Engineer: How does an antibody grip a largely helical surface where acidic and basic side chains lie among exposed hydrophobic ones? The target is a putative nucleic acid-binding protein from Chelatococcus.

Target: MTSPTKVYCDTNIFIAAMEMQGGLSDQAWQVLDAVDEGRLVAVTSELSLAEVLVKPLAARDRKLADSYEGLIASRSCFEVLAVERAVLVRAASLRADRPGLKLPDAIHVATALSGECRFFPTTDKRLAVPPPLTALDLGPHLLQKIVRGAP

Starting Fv: VH: QVQLVESGGGVVQPGRSLRLSCAASGFFILLIDMHWVRQAPGKGLEWVAVMKFPRNDTDYVDSVKGRFTISRDNSKNTLYLQMNRLRAEDTAVYYCARDNREIDPDTGRYIRAGMGVWGQGTTVTVSS VL: DIQMTQSPSSLSASVGDRVTITCRASQGISKYLGWYQQKPGKAPKRLIYAASNLESGVPSRFSGSGSGTEFTLTISSVQPEDFVTYYCLQGYSTPWTFGGGTKVEIK

This is the structural model for those sequences.
């Protein structure tokens, strides 16, 4: 009866999974594998694609760029939302209320709200997210916290 | 449910080509390394090829290099093996398999732990 | 290429016997060794990964040990369903290579 928990994935999760090794990569993959298996629902923004492609395109690494384009595409339990006017208006409101919130972060947070996400995993300790979102550290036990509904 | 289903096997003459398909469900093949393994009648298992995540790097057993090509179509969630210039010794059941991520209990890190999910196989017979 | 030498090629056992199968690698492969079971007409099934880690759902009578070049699969008390064929696989470097297999037969 209970629907799977919905999590927002920003650019950092995708980069950790695809380009890093170690604990952050492992945590990112546990989340992405859970989504792939239908145990979670994930939402991201098309903005994430623009952000992840910069390095591989600059390095002429077309294979990695192609993999990011495949990864950041809507499929079962994984929604990639457009950066539409309503999202941009909400992002502006978030920035008006929070000095220092950068536009890309505001777009991600606005998209997470539009997607009705519960959790926002991040490596940025300074990122404040409005209710009902809860920011979670991209670190040990992330998947367990998401599945249990976080303390 | 995670599942792999191979198709495209058949009986062909030496020198001909076949294309095997492996349709995946319950996971996205872009996100993981995928393999082909074969087994000749009455013989053991032989690893054939891999398509590696994330850059689609490939490698092959020496006996098929230059003749076989592994590929995938992410929009169809399907792995392929193009087999050209087939020989009698290519006669086998061909399996596709998923490389699984597992936690290494010694380090606490994810590792690639070999082929944890297998299809049921498709039979290729190369004979005159 | 890494050669995997699996022994014995076949063995006979009675239900309840302890069965030991070994694999030797031609060079060090750390612990990147898996054990697979194959029933006639079926696809292989992984039993053990990374030399000693039991796959979920595999009975505790199966265990693996070893590192470097010498590896052992042990069945502590063989059961009727265990009289099938077993393979080791090195996943250290491509091309990956299987051992030659061990057929476990009922005495």
């Amino acid at each position: 009866m209970t629907s799977p928990t919905k999590v927002y994935c920003d650019t950092n999760i995708f980069i950790a999974a695809m380009e890093m090794q170690g604990g952050l990569s492992d945590q990112a993959w546990q989340v992405l594998d859970a989504v792939d298996e239908g145990r979670l629902v994930a939402v991201t923004s098309e903005l994430s694609l623009a952000e992840v492609l910069v390095k591989p395109l600059a390095a002429r690494d077309r294979k990695l760029a192609d993999s990011y384009e495949g990864l950041i595409a809507s499929r079962s339990c994984f929604e990639v939302l457009a950066v539409e006017r309503a999202v941009l208006v909400r992002a502006a409101s978030l920035r008006a209320d929070r000095p220092g919130l950068k536009l890309p972060d505001a777009i991600h947070v606005a998209t997470a709200l539009s997607g009705e996400c519960r959790f926002f995993p991040t490596t940025d300790k300074r990122l404040a997210v409005p209710p009902p979102l809860t920011a979670l550290d991209l670190g040990p036990h992330l998947l367990q916290k998401i599945v249990r509904g976080a303390p | 449910q995670v599942q792999l289903v191979e198709s495209g096997g058949g009986v062909v003459q030496p020198g001909r080509s076949l294309r095997l398909s492996c349709a995946a469900s319950g996971f996205f093949i872009l996100l993981i390394d995928m393999h082909w393994v074969r087994q000749a009648p009455g013989k053991g298992l032989e690893w054939v090829a891999v398509m590696k995540f994330p850059r689609n790097d490939t490698d092959y057993v020496d006996s098929v290099k230059g003749r076989f090509t592994i590929s995938r179509d992410n929009s169809k969630n399907t792995l392929y093996l193009q087999m050209n210039r087939l020989r009698a010794e290519d006669t086998a059941v061909y399996y596709c398999a998923r490389d699984n991520r597992e936690i290494d209990p010694d380090t606490g890190r994810y590792i690639r732990a070999g082929m944890g999910v297998w299809g049921q196989g498709t039979t290729v017979t190369v004979s005159s | 290429d890494i050669q995997m030498t699996q022994s014995p090629s076949s063995l006979s056992a009675s239900v309840g016997d302890r069965v030991t199968i070994t694999c030797r690698a031609s060079q060090g492969i750390s612990k990147y060794l898996g054990w697979y079971q194959q029933k006639p007409g079926k696809a292989p099934k992984r039993l053990i990964y990374a030399a000693s880690n039991l796959e979920s759902g595999v009975p505790s009578r199966f265990s693996g040990s070893g590192s470097g070049t010498e590896f052992t699969l042990t069945i502590s008390s063989v059961q009727p369903e265990d009289f099938v064929t077993y393979y080791c696989l090195q996943g250290y470097s491509t091309p990956w290579t299987f051992g030659g297999g061990t057929k476990v037969e009922i005495k």

Analyst: It has to cover the greasy patches while finding partners for the charges it buries. All structures and binding outcomes here are computed, not measured. Numbering runs sequentially along each chain, without an antibody scheme.

Engineer: Does the VH Y110D variant, in CDR-H3, bind more tightly than the starting design, our first reference?

Analyst: No, predicted binding is far weaker. VH Y110 rests against target D26, W29 and Q30, with a backbone hydrogen bond to D26. Aspartate leaves no reliable pose, probably because it removes the ring and puts one acid beside another.

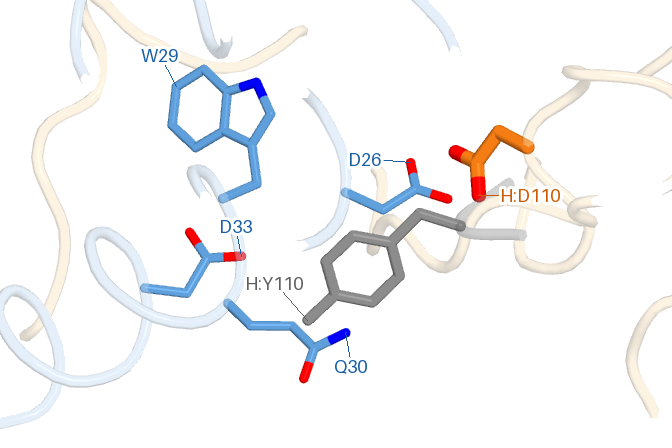
VH Y110D overlaid on the reference pose near target D26, W29, Q30 and D33, with the old side chain gray, the new orange and target residues blue. Throughout, dashed lines are the polar contacts of just the one model drawn; some don't hold up in repeat predictions, and the text doesn't count them.

Engineer: Does VH L31D, in CDR-H1, cost us any binding?

Analyst: Yes, the predicted loss is large. The leucine lies against target W29 and L71, and with aspartate no dependable complex emerges. Burying a charge in that hydrophobic patch is likely expensive.

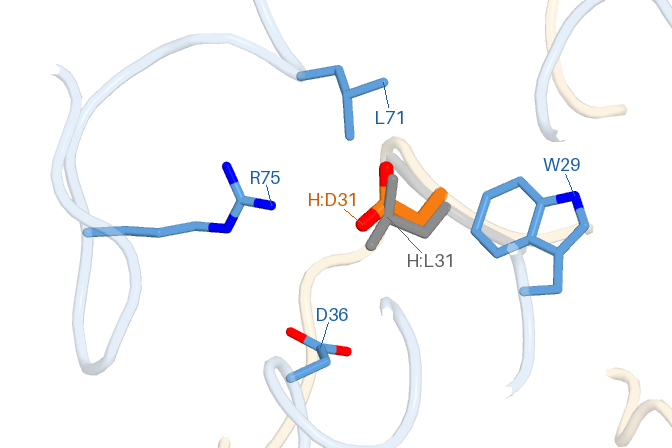
VH L31D overlaid on the reference pose, with target W29, D36, L71 and R75.

Engineer: True or false: with neighbouring VH L30R, the antibody no longer binds as well as the reference.

Analyst: True, it is predicted to bind much less well. The leucine covers target G70 and L71. Arginine may be too long and polar for that close fit, though its placement is uncertain.

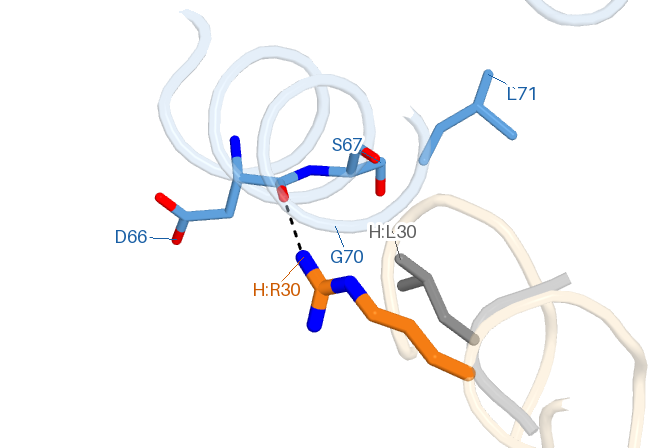
VH L30R with target D66, S67, G70 and L71.

Engineer: Does it bind better with VH R101G, in CDR-H3?

Analyst: No, far worse in the prediction, with no convincing pose. The arginine lies along target W29 and forms a salt bridge with target D33. Glycine can do neither and may also loosen the loop.

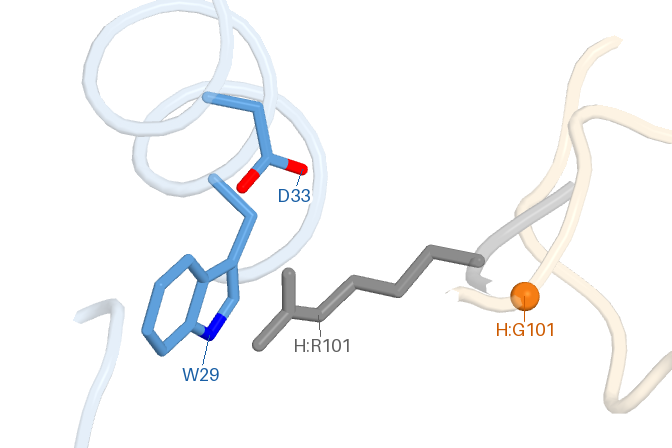
VH R101G overlaid on the reference pose, with target W29 and D33.

Engineer: Is the VH R101K variant going to bind worse?

Analyst: Yes, it is expected to bind far worse, again without a trustworthy pose. Lysine keeps the charge, so spanning target W29 and D33 seems to take arginine's reach and flat guanidinium group.

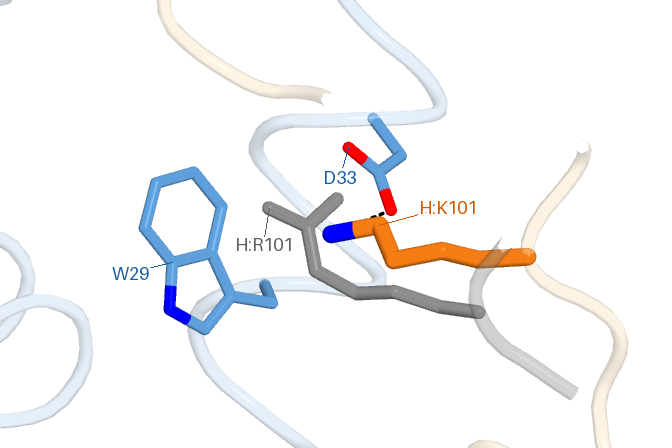
VH R101K with target W29 and D33.

Engineer: Which describes VH F28T, in CDR-H1: a stronger binder than the reference, or a weaker one?

Analyst: A stronger one, as modelled, and it becomes the reference. Phenylalanine leans on target R75 and makes a backbone hydrogen bond to target D36. Threonine gives up the packing, keeps that bond and adds a side-chain hydrogen bond to D36, plausibly suiting this polar spot. Elsewhere, VH R98 gains a salt bridge with target E37 and VH I103 meets target Q30, which may also contribute.

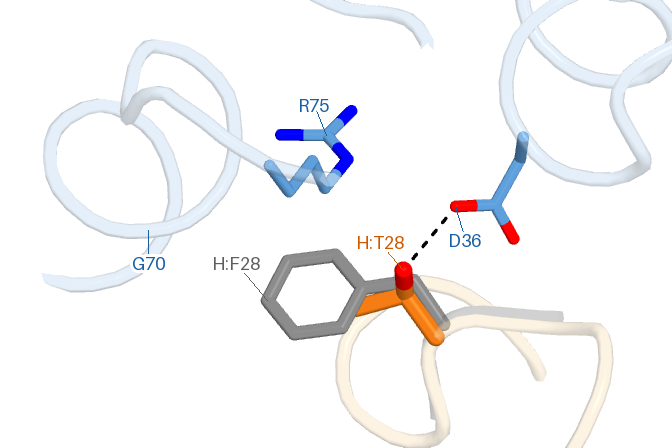
VH F28T with target D36, G70 and R75.

Engineer: Does VH L31V bind more tightly than this reference?

Analyst: No, computed binding is much weaker and the pose is unresolved. The leucine here contacts target L71. Valine is hydrophobic too, but shorter and branched nearer the backbone, so it may fail to reach.

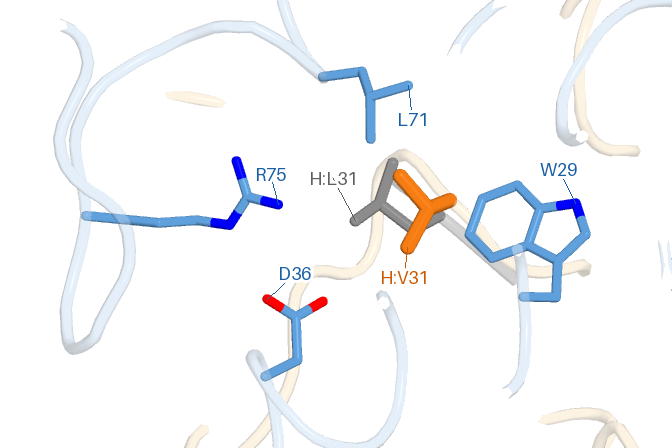
VH L31V with target W29, D36, L71 and R75.

Engineer: Does VH I103D, in CDR-H3, cost us anything?

Analyst: No, it gains predicted binding and joins VH F28T in the reference. Isoleucine simply rests against target Q30, whereas aspartate hydrogen-bonds to it. A carboxylate appears to be the better partner for that amide.

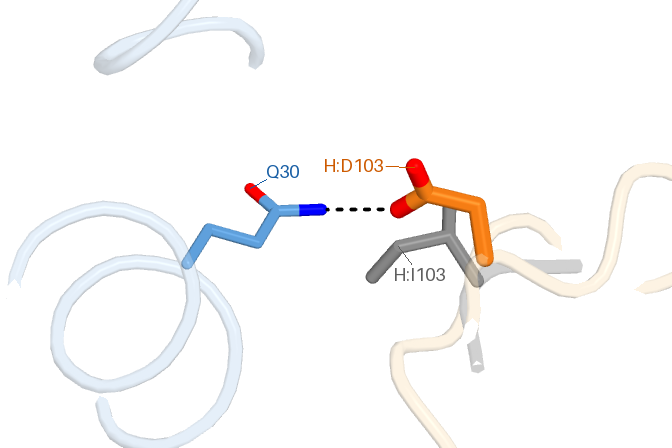
VH I103D with target Q30.

Engineer: True or false: VH R98H, at the base of CDR-H3, binds less well than the reference.

Analyst: True, far less well by prediction, with no reliable placement. Histidine is shorter and mostly neutral, so it probably cannot replace the arginine's salt bridge with target E37.

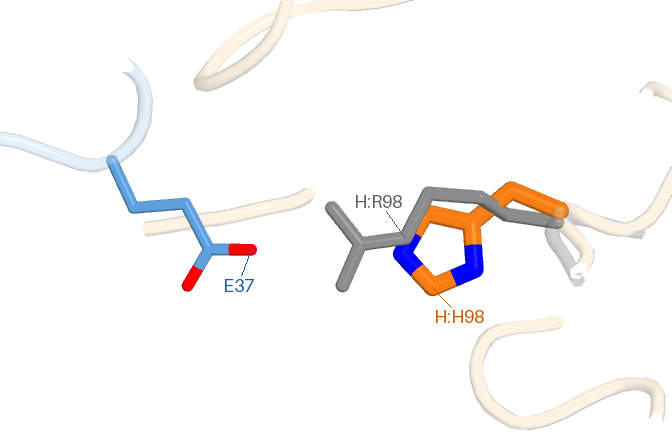
VH R98H overlaid on the reference pose, with target E37.

Engineer: Does the antibody bind better with VH R55Q, in CDR-H2?

Analyst: No, modelled binding is worse. Arginine pairs with target D61 and lies against target K63, while glutamine only grazes target K63 and S67. Losing the salt bridge is the likely cost.

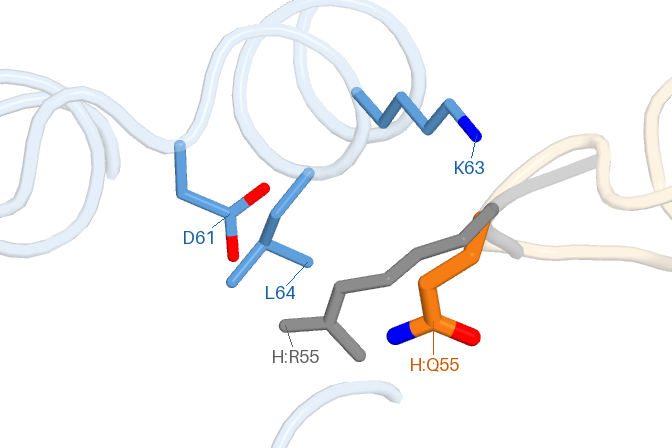
VH R55Q with target D61, K63 and L64.

Engineer: Is VH R101Y going to bind worse?

Analyst: Yes, far worse as predicted, without a credible pose. The arginine presses against target W29 and D33 and neutralizes the latter. Tyrosine offers a flat surface but no charge. Taken with glycine and lysine, this suggests the position needs both.

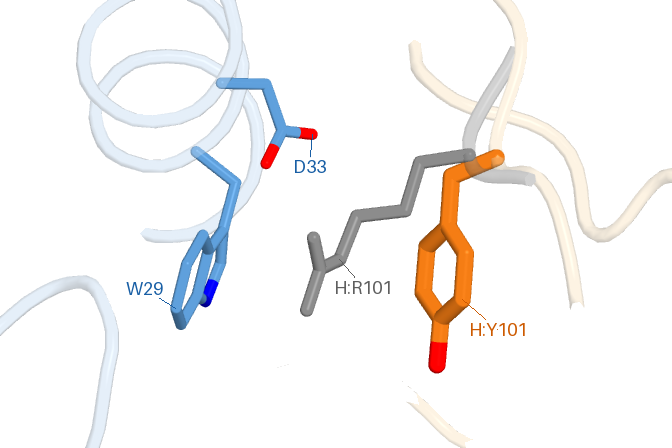
VH R101Y overlaid on the reference pose, with target W29 and D33.

Engineer: Is VH R109L, in CDR-H3, a stronger binder or a weaker one?

Analyst: A much weaker one in the prediction. Arginine sits against target G22 and D26 and forms a salt bridge with D26. Leucine merely brushes that aspartate, and hydrophobic bulk seems a poor replacement for the charge pair.

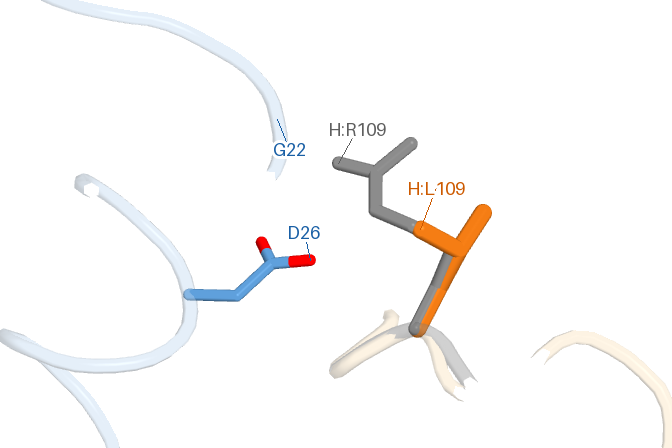
VH R109L with target G22 and D26.

Engineer: Does VH I32H, in CDR-H1, bind more tightly than the reference?

Analyst: Yes, it is predicted to bind more tightly, and the substitution is carried forward. Isoleucine has no consistent target contact, and histidine only skims target D33 and D36. A polar ring may suit those acidic neighbours, but such faint contacts don't explain the gain.

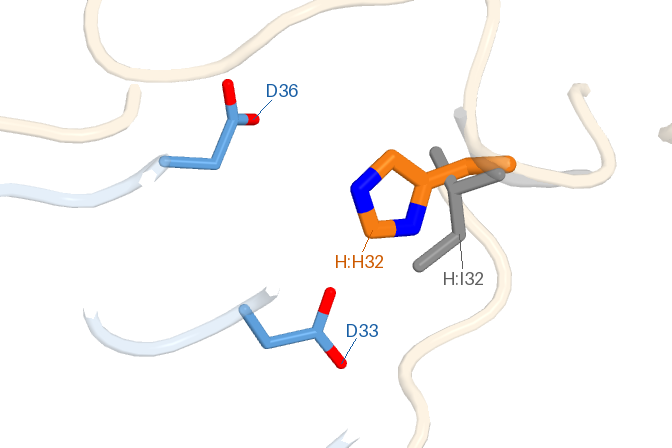
VH I32H with target D33 and D36.

Engineer: Does VH G26K, also in CDR-H1, cost any binding?

Analyst: No cost; predicted binding stays about the same, and the reference keeps its glycine. Either residue makes only glancing contact with target D36 and E37, so the added charge apparently finds no steady partner.

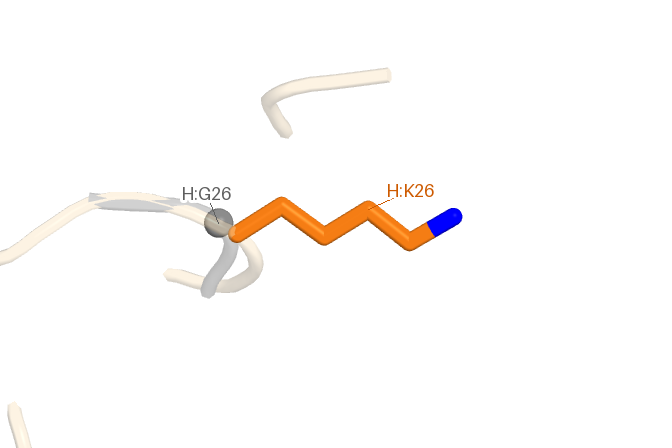
VH G26K, with no target residue close enough to draw.

Engineer: True or false: with VH Y110H, binding falls below the reference.

Analyst: True, it is predicted to bind less well. Histidine keeps the backbone hydrogen bond to target D26 and the packing against target D26, W29 and Q30. It loses the packing and hydrogen bond that tyrosine makes with target D33 in this reference. The retained ring may explain why the loss is milder than with aspartate.

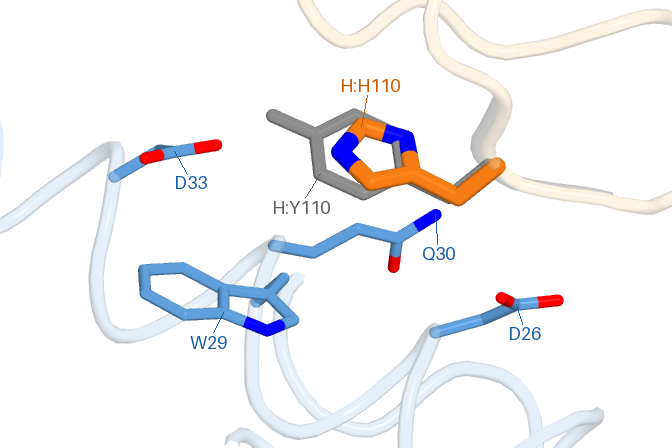
VH Y110H with target D26, W29, Q30 and D33.

Engineer: Which design is best overall?

Analyst: The one carrying VH F28T, I32H and I103D. It is predicted to bind far better than the start, with a confidently modelled interface.

Final Fv: VH: QVQLVESGGGVVQPGRSLRLSCAASGFTILLHDMHWVRQAPGKGLEWVAVMKFPRNDTDYVDSVKGRFTISRDNSKNTLYLQMNRLRAEDTAVYYCARDNREDDPDTGRYIRAGMGVWGQGTTVTVSS VL: DIQMTQSPSSLSASVGDRVTITCRASQGISKYLGWYQQKPGKAPKRLIYAASNLESGVPSRFSGSGSGTEFTLTISSVQPEDFVTYYCLQGYSTPWTFGGGTKVEIK

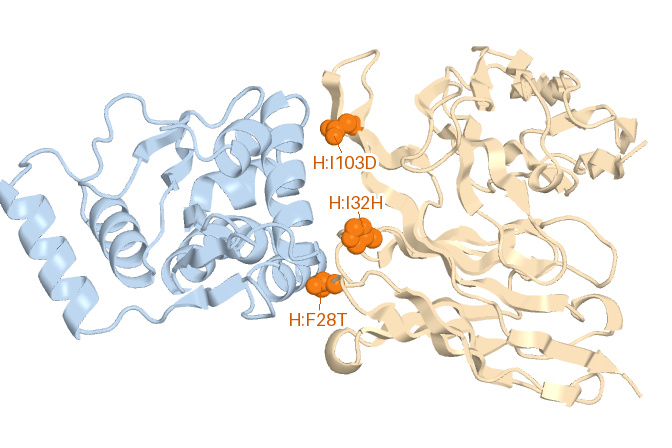
The final complex, with the target pale blue, the binder pale orange and the side chains from VH F28T, I32H and I103D as orange spheres.

Engineer: What does this target want from a binder?

Analyst: The predictions favor an interface carried by VH, with no steady VL contact. Arginines meet the acids: VH R98, R101 and R109 pair with target E37, D33 and D26 respectively, and replacing any of them is very costly. VH R55 pairs with target D61, and its replacement costs less.

They also favor tyrosine at VH 110 and leucines at VH 30 and 31, against target G70 and L71. VH F53 covers target M18 and W29, and VH P54 meets target L64 and S67, though neither is varied here. Small hydrogen-bonding side chains suit VH 28, where threonine finally engages target D36 and R75, and VH 103, facing target Q30. Histidine is preferred at VH 32 for unclear reasons.

The predictions argue against putting charges on the hydrophobic patch, removing paired arginines, or assuming that a similar residue will serve, as lysine at VH 101 and valine at VH 31 show.